# Side-chain replacements in a minibinder against an SH3b domain

The target is an SH3b domain-containing protein from Pseudomonadota.

Target sequence: MKKSFFAILFLLMIFSNHVSAQDTEGLFGSIGSNEVNVRVGPGTQYPISWVYKQKYWPVEAVAKHQGWYKIRDIDGEEGWIYGRFFSKTRYGIVYNPKEQTPVNMYKKRDGRRVILRFEHGALVRLRACELDICKVSYGKTKGWMQKKYLLNTQGIPSED

Starting binder sequence: MTTLEFSFRRADVPARTSRELRRALRRALEAAGVPSERIEINLTEETPDRIDFVVTILDPDEVR

Backbone model:
């Protein structure tokens, strides 16, 4: 049986596809430059599939070969980037598409004083996450945001 | 294998990244019945004016 699953595998879960992101372990990080080619294979000889134009876009490194990382984007698309362009710094994506309203950053975890507001699609650095709230940074500003409005928060430890 | 060329003028897709356009192409092909594992989409040109892709639809025996 040739289930290339795999392909592979995944797909499979919605087909099965998404599933098993939980069963696949990888190194979460972000795109480290404002122009990073994503290629079909680990080398400059391989064709480019797409180009990241936004530093800090979150990706998961799922394999490595000779200085290249195979990355998986939040949409499940995969490709290879030169290892220098992978950063271990974690960023989350602000997500609130249906309401079209900004998402608040609060000064404290009590959620009372708003200090910044973000549009859907903005990137914030993830510093720590608890059950329902995360400590984040944007530029020099630090604050707290509700976890339900942040994508890519899996595996972020709580503050010590 | 079958090869198709697609060109998007930036004026027609002003807020779309190459990643988003590539994903949209894949979804359209999947909706037309092409299995995802047979679809390879490569970016061949990206300028301020346009974004070009080449789509290769692999034969079943070419899939990995």
């Amino acid at each position: 049986m040739k289930k290339s699953f795999f392909a592979i595998l995944f797909l499979l879960m919605i087909f099965s596809n998404h599933v098993s992101a939980q069963d696949t372990e990888g190194l979460f990080g972000s795109i480290g430059s404002n122009e990073v080619n994503v290629r079909v294979g680990p080398g400059t000889q391989y064709p480019i599939s797409w180009v990241y134009k936004q530093k800090y876009w979150p990706v998961e490194a799922v394999a490595k070969h000779q200085g290249w990382y195979k990355i998986r984007d939040i949409d499940g698309e995969e490709g290879w980037i030169y290892g220098r362009f992978f950063s271990k710094t974690r960023y989350g994506i602000v997500y609130n598409p249906k309401e079209q309203t900004p998402v608040n950053m609060y000064k404290k975890r009590d959620g009372r004083r708003v200090i910044l507001r973000f549009e859907h699609g903005a990137l914030v650095r993830l510093r720590a996450c608890e059950l329902d709230i995360c400590k984040v940074s944007y530029g020099k500003t630090k604050g707290w945001m509700q976890k339900k409005y942040l994508l890519n928060t899996q595996g972020i430890p709580s503050e010590d | 294998m079958t090869t198709l060329e697609f060109s998007f003028r930036r004026a027609d897709v002003p807020a779309r990244t190459s990643r988003e356009l590539r994903r949209a192409l894949r979804r359209a092909l999947e909706a037309a019945g092409v299995p995802s594992e047979r679809i390879e989409i490569n970016l061949t040109e990206e300028t301020p004016d346009r974004i070009d892709f080449v789509v290769t639809i692999l034969d079943p025996d070419e899939v990995r």

All structures and outcomes described here are computed predictions, not measurements.

## The binder's first helix and its sheet

The first candidate, R22G/R26M, is predicted to leave the binder holding the target far less tightly. In the starting design, R22 of helix 1 lies against target S49 and W50, and both arginines form salt bridges with target E77. The variant cannot be placed reliably on the target. Lost charge and packing may explain this, as may glycine's tendency to loosen a helix.

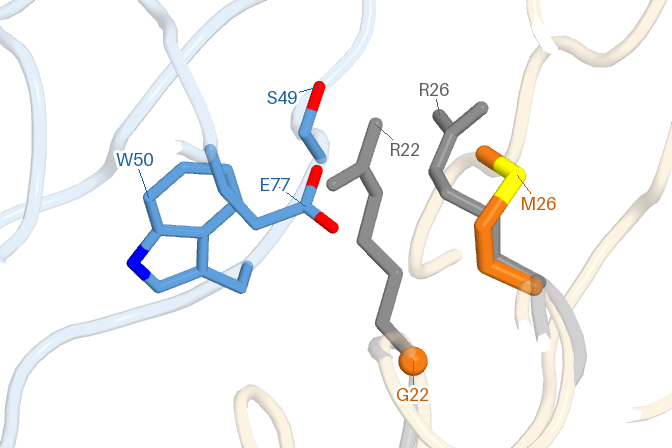
R22G/R26M laid onto the earlier pose near target S49, W50 and E77, with old side chains gray, new ones orange and target residues blue. Each close-up shows one of several predicted models, with close polar atoms joined by dashes; the discussion ignores those that don't recur across predictions.

The model suggests that L43V/F53D leaves affinity much lower than before. Binder L43, on strand 2, shares a backbone hydrogen bond with target I48 and packs against I48 and W50, whereas binder F53, on strand 3, only grazes target S49. No dependable pose emerges. Valine may be too short, or aspartate may disturb the binder's fold.

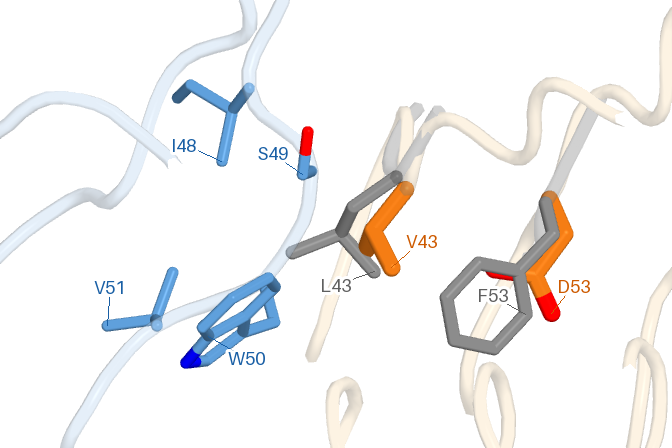
L43V/F53D overlaid on the earlier pose, beside target I48, S49, W50 and V51.

The R23K/E40Q candidate is predicted to bind less tightly than the best design so far. Binder R23 rests against target D75, and binder E40 brushes target V40. Both replacements are conservative, yet the binding mode becomes uncertain, and these modest contacts do not show why.

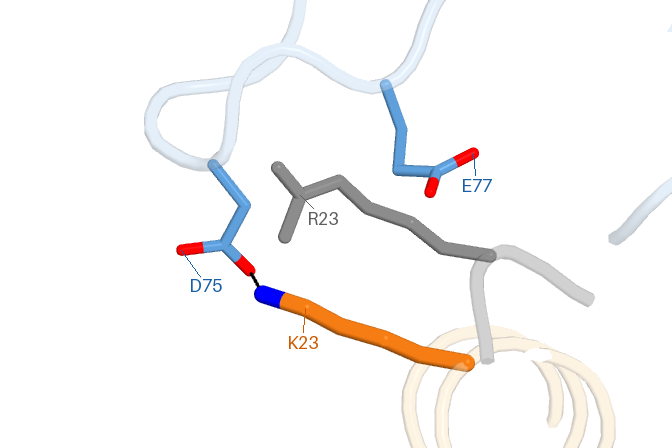
R23K with target D75 and E77.

In the prediction, S18D/I41V looks like a large step backward, with no trustworthy complex. Binder S18 forms a hydrogen bond with the backbone of target V51, while binder I41 scarcely reaches target S49. Aspartate ordinarily cannot donate a side-chain hydrogen bond, which may matter here, although its effect is not separated from that of I41V.

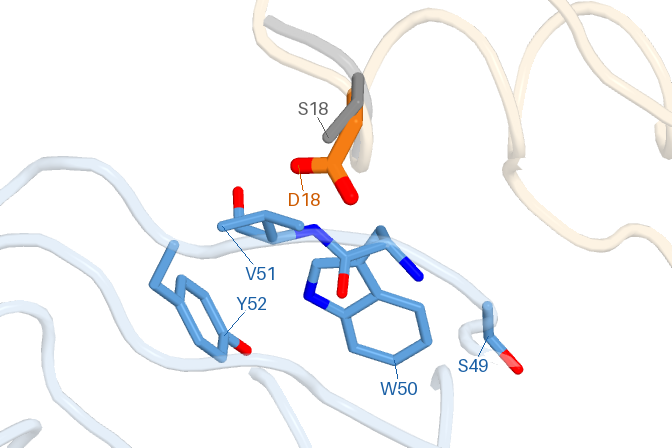
S18D superimposed on the earlier pose, near target S49, W50, V51 and Y52.

If we introduce R22Y alone, the model gives much looser binding. Tyrosine cannot reproduce the salt bridge from binder R22 to target E77, and no clear pose shows whether its ring takes over the packing on target S49 and W50. The starting design remains the best design so far.

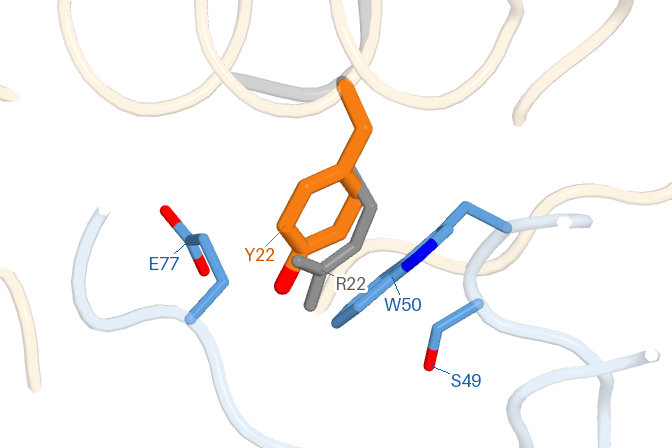
R22Y laid onto the earlier pose, facing target S49, W50 and E77.

## The target surface from V40 to K53

Given S18N/E46D, the variant is expected to surpass the best design so far in binding. Binder N18 keeps the hydrogen bond to the backbone of target V51 and now packs against that residue too. On strand 2, E46 barely reaches target V51 and K53, but the shorter D46 forms a salt bridge with K53.

Elsewhere, binder R22 gains a hydrogen bond to the backbone of target S49, R23 a salt bridge with target D75, and L43 packing against target V51. The whole binder may be seated more snugly, though neither replacement can be credited alone. Both are carried forward.

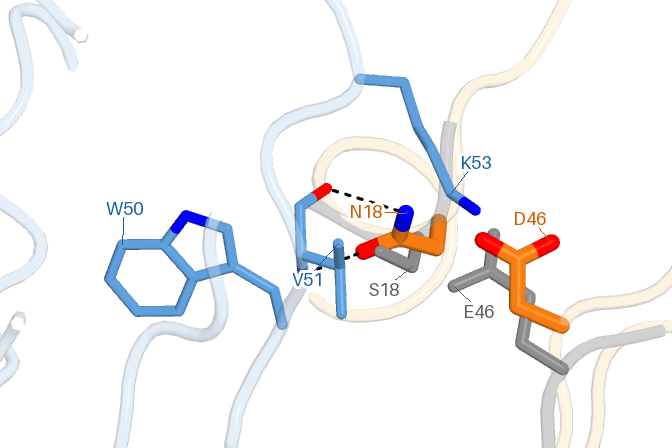
S18N/E46D with target W50, V51 and K53.

R22N/E40W probably leaves the binder less tightly bound in the modelled complex. Binder N22 hydrogen-bonds to target S49 and still touches W50, but gives up the salt bridge to target E77, which binder R23 now engages. Binder W40 spreads over target V40, Y46 and P47, and binder N18 reaches target W50, while L43 loses target V51. The added contacts apparently fail to repay the losses.

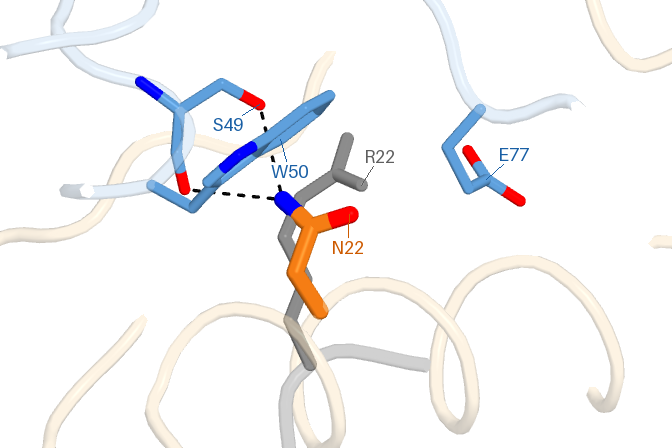
R22N beside target S49, W50 and E77.

The model suggests that N42S/L43F leaves affinity far lower than before. These neighbours on binder strand 2 cover adjoining ground, N42 on target P47 and L43 on target W50 and V51. The variant finds no convincing placement. Serine may offer too little surface, or phenylalanine too much bulk beside the backbone bond to target I48.

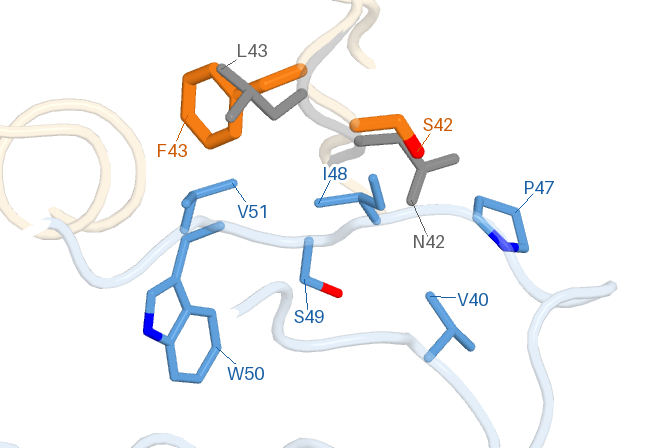
N42S/L43F overlaid on the earlier pose, along target V40 and P47 through V51.

## The target's acidic patch and the binder's second strand

The R19D/R22Y candidate is predicted to bind far less tightly than the best design so far. Binder R19 lies against target W50, Y52 and W57 and forms salt bridges with target D73 and D75. Aspartate would bring a repelling charge to this patch, while tyrosine removes the positive charge facing target E77. The pose is unresolved, so these explanations remain inferences.

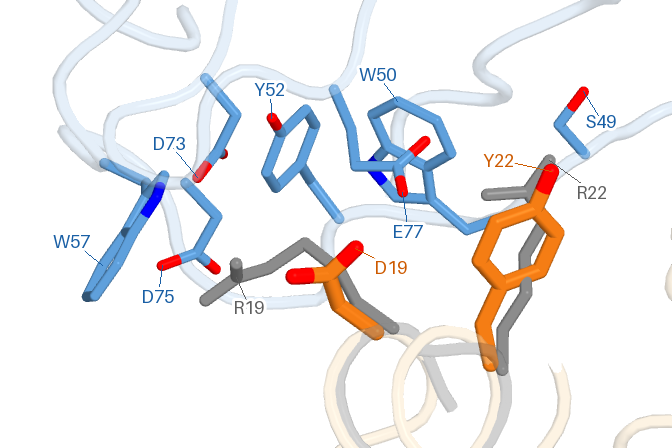
R19D/R22Y on the earlier pose, with target W50, Y52, W57, D73, D75 and E77.

N42D looks like a major setback in the computed comparison. Binder N42 packs against target P47, and aspartate has almost the same shape, yet no reliable complex is found. The packing alone does not explain this; an unpaired charge may be costly beside the nonpolar proline ring.

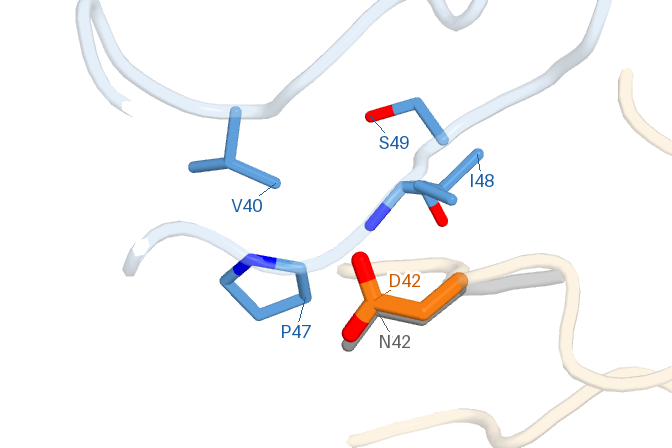
N42D superimposed on the earlier pose, near target V40, P47, I48 and S49.

If we introduce D46L, the predicted result is much looser binding. Leucine cannot make the salt bridge from binder D46 to target K53, and the binder's position becomes uncertain. Because this replacement stands alone, it supports the importance of D46. Charge is presumably not the whole story, since the original glutamate makes no such bridge.

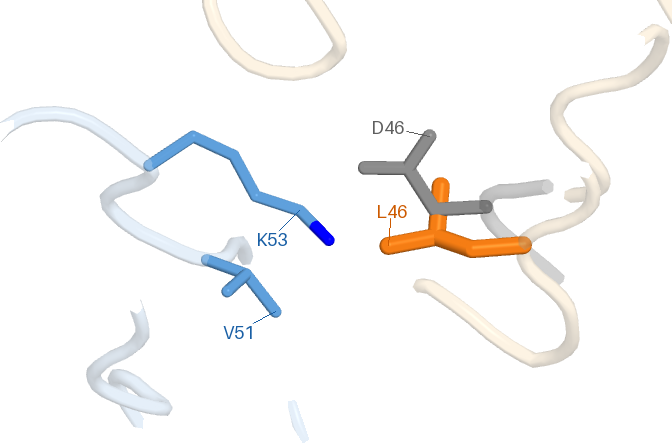
D46L laid onto the earlier pose, beside target V51 and K53.

Given N18V/R26Y, the variant is expected to fall far short of the best design so far in binding. Valine lacks the polar group with which binder N18 bonds to the backbone of target V51, and tyrosine lacks the charge that pairs binder R26 with target E77. Either loss could account for the absence of a credible pose.

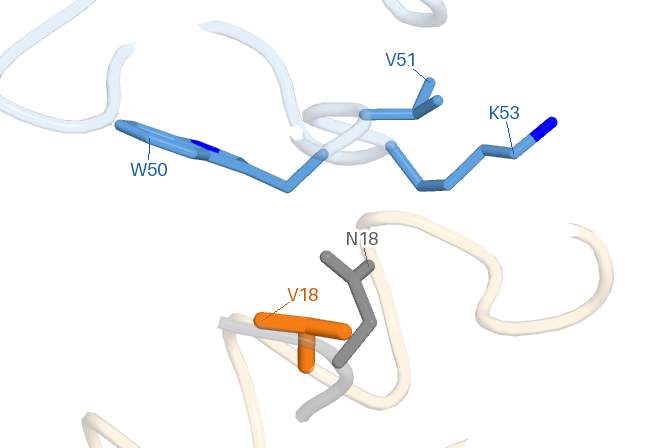
N18V with target W50, V51 and K53.

By the model's estimate, R22E/L43F probably leaves the binder much less tightly bound, with no settled orientation. Glutamate at binder position 22 would face the like charge of target E77, and phenylalanine may crowd the leucine's place against target W50 and V51. L43F has now appeared in two unfavorable pairs, but never alone.

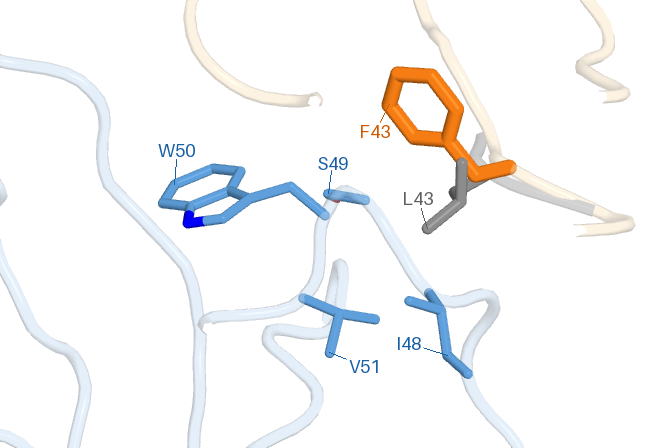
L43F overlaid on the earlier pose, against target I48, S49, W50 and V51.

The model suggests that R19V/D46Q leaves affinity far below its previous level. The replacements neutralize both binder R19, which pairs with target D73 and D75, and binder D46, which pairs with target K53. Valine is also probably too short to reach the target's aromatic rings. The complex cannot be modelled with assurance, and the design carrying S18N/E46D stays ahead.

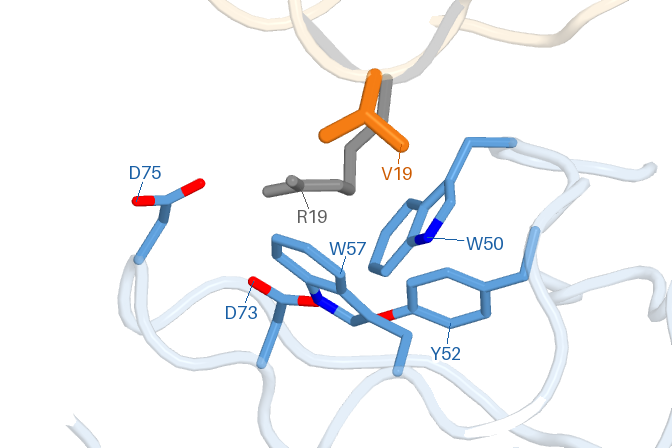
R19V on the earlier pose, near target W50, Y52, W57, D73 and D75.

## The surface around target W50

The R22Y candidate, now built on S18N/E46D, is predicted to bind more tightly than the best design so far. Binder Y22 gives up arginine's hydrogen bond to target S49 and salt bridge to E77, and instead packs across S49, W50 and E77. Binder R23 moves its salt bridge from target D75 to E77, plausibly making up for the missing charge. R22Y is carried forward.

The same replacement is strongly unfavorable in the starting design, so its value depends on S18N/E46D, perhaps because that pair steadies the binder enough for the ring to settle. The result also points to R19D as the liability in R19D/R22Y.

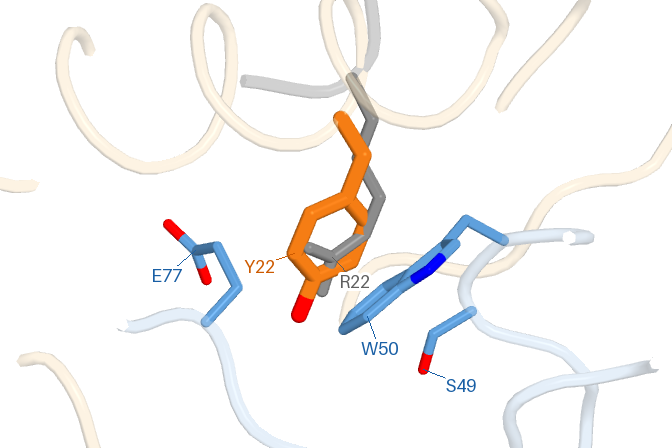
R22Y with target S49, W50 and E77.

Y22R/N42S looks like a large step backward in predicted binding. Binder R22 recovers its bonds to target S49 and E77, but R23 lets go of E77, S42 only skims target P47 and I48, and the binder shifts on the target. The drop is larger than the preceding gain from tyrosine, which suggests that shortening N42 carries its own cost.

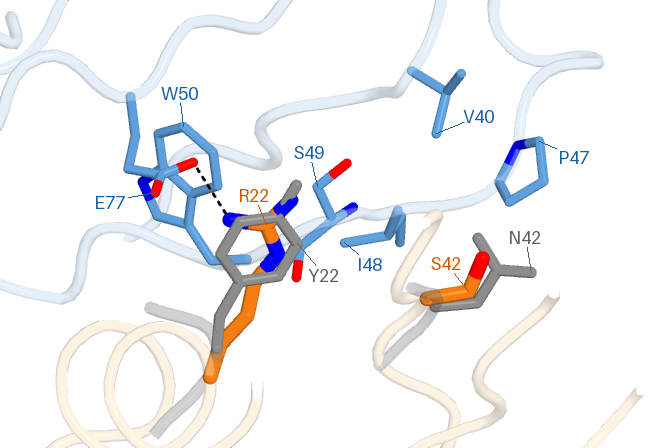
Y22R/N42S with target V40, P47, I48, S49, W50 and E77.

If we introduce Y22V, the calculation indicates much looser binding and yields no firm pose. Valine probably cannot span target S49, W50 and E77 as the binder's tyrosine does, and its branching near the backbone suits a helix poorly. Reach appears to matter more here than simple hydrophobicity.

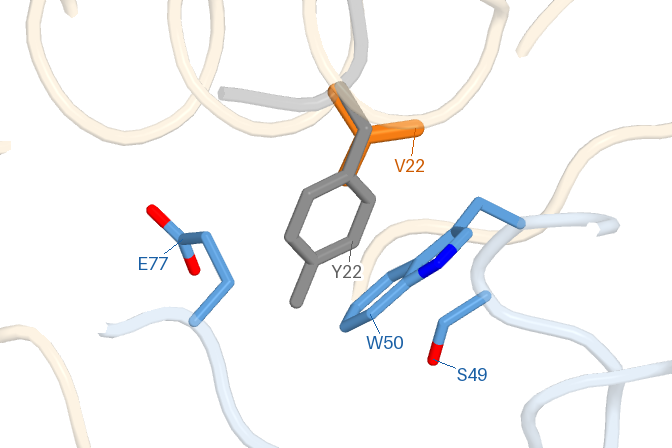
Y22V laid onto the earlier pose, facing target S49, W50 and E77.

Given L43Q, the variant is expected to bind far more weakly than the best design so far. Binder L43 nestles against target I48, W50 and V51. Glutamine could in principle keep the backbone hydrogen bond to I48, yet the placement becomes unreliable, suggesting that a polar amide is unwelcome on this nonpolar surface.

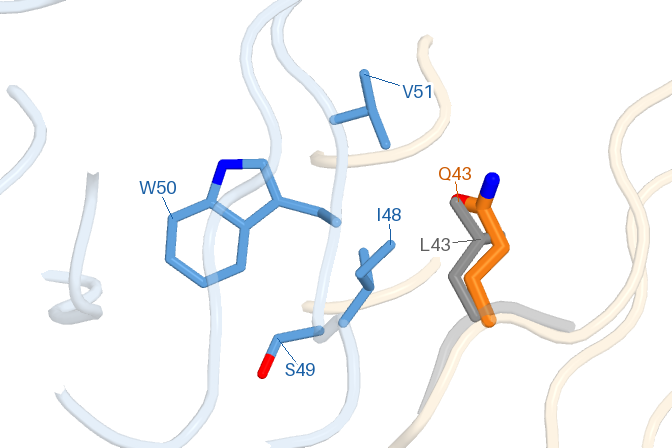
L43Q overlaid on the earlier pose, beside target I48, S49, W50 and V51.

R19K/I41V probably leaves the binder more tightly bound, according to the prediction. Binder K19 keeps the salt bridge to target D75 and the packing on W50 and D73, and newly touches E77. It loses target Y52 and W57 and the salt bridge to D73. Binder V41, like the isoleucine before it, hardly meets target I48 and S49. These contacts do not readily explain the gain, and neither replacement is isolated. Both are kept, and the presence of I41V here makes S18D the likelier cause of the decline with S18D/I41V.

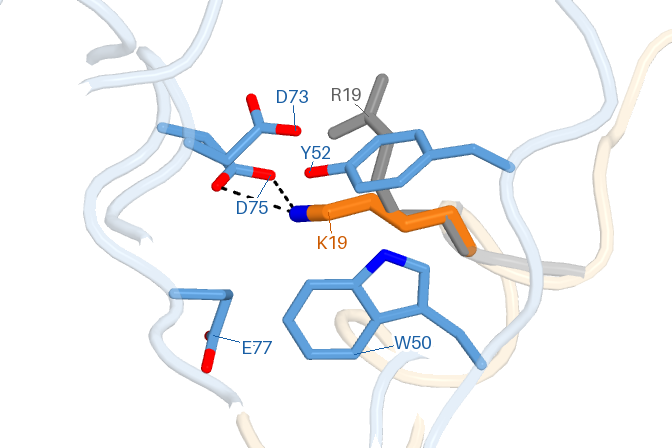
R19K with the old binder laid onto the new pose, near target W50, Y52, D73, D75 and E77.

## The interface as a whole

The best design overall carries S18N/R19K/R22Y/I41V/E46D. It is predicted to bind far more tightly than the starting design, and its interface is modelled with confidence.

Final binder sequence: MTTLEFSFRRADVPARTNKELYRALRRALEAAGVPSERIEVNLTEDTPDRIDFVVTILDPDEVR

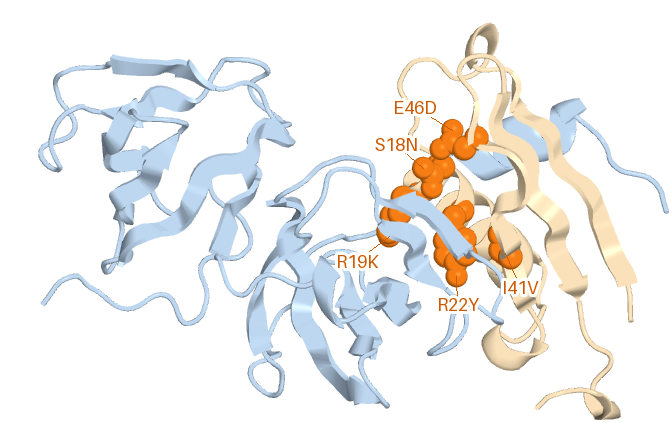
The whole final complex, with the target pale blue, the binder pale orange and side chains that differ from the start as orange spheres.

The predictions favor a binder that surrounds target W50 from both helix 1 and strand 2. Binder position 43 suits leucine, which packs on target I48, W50 and V51 while its backbone bonds to I48. Position 22 suits a large side chain across target S49, W50 and E77, with tyrosine preferred to arginine once N18 and D46 are present.

Around this centre, the predictions favor long, positive side chains at binder positions 19 and 23, here lysine and arginine, facing the target's acidic D73, D75 and E77. They also favor a small, neutral hydrogen-bonding residue at 18 for the backbone of target V51, asparagine at 42 against target P47, and aspartate at 46 opposite target K53.

The clearest things to avoid, each predicted to be harmful alone, are valine at binder position 22, glutamine at 43, aspartate at 42 and leucine at 46. Paired replacements also argue, less directly, against acids at 18, 19 or 22, against removing the charge at 19, and against shrinking or enlarging the leucine at 43.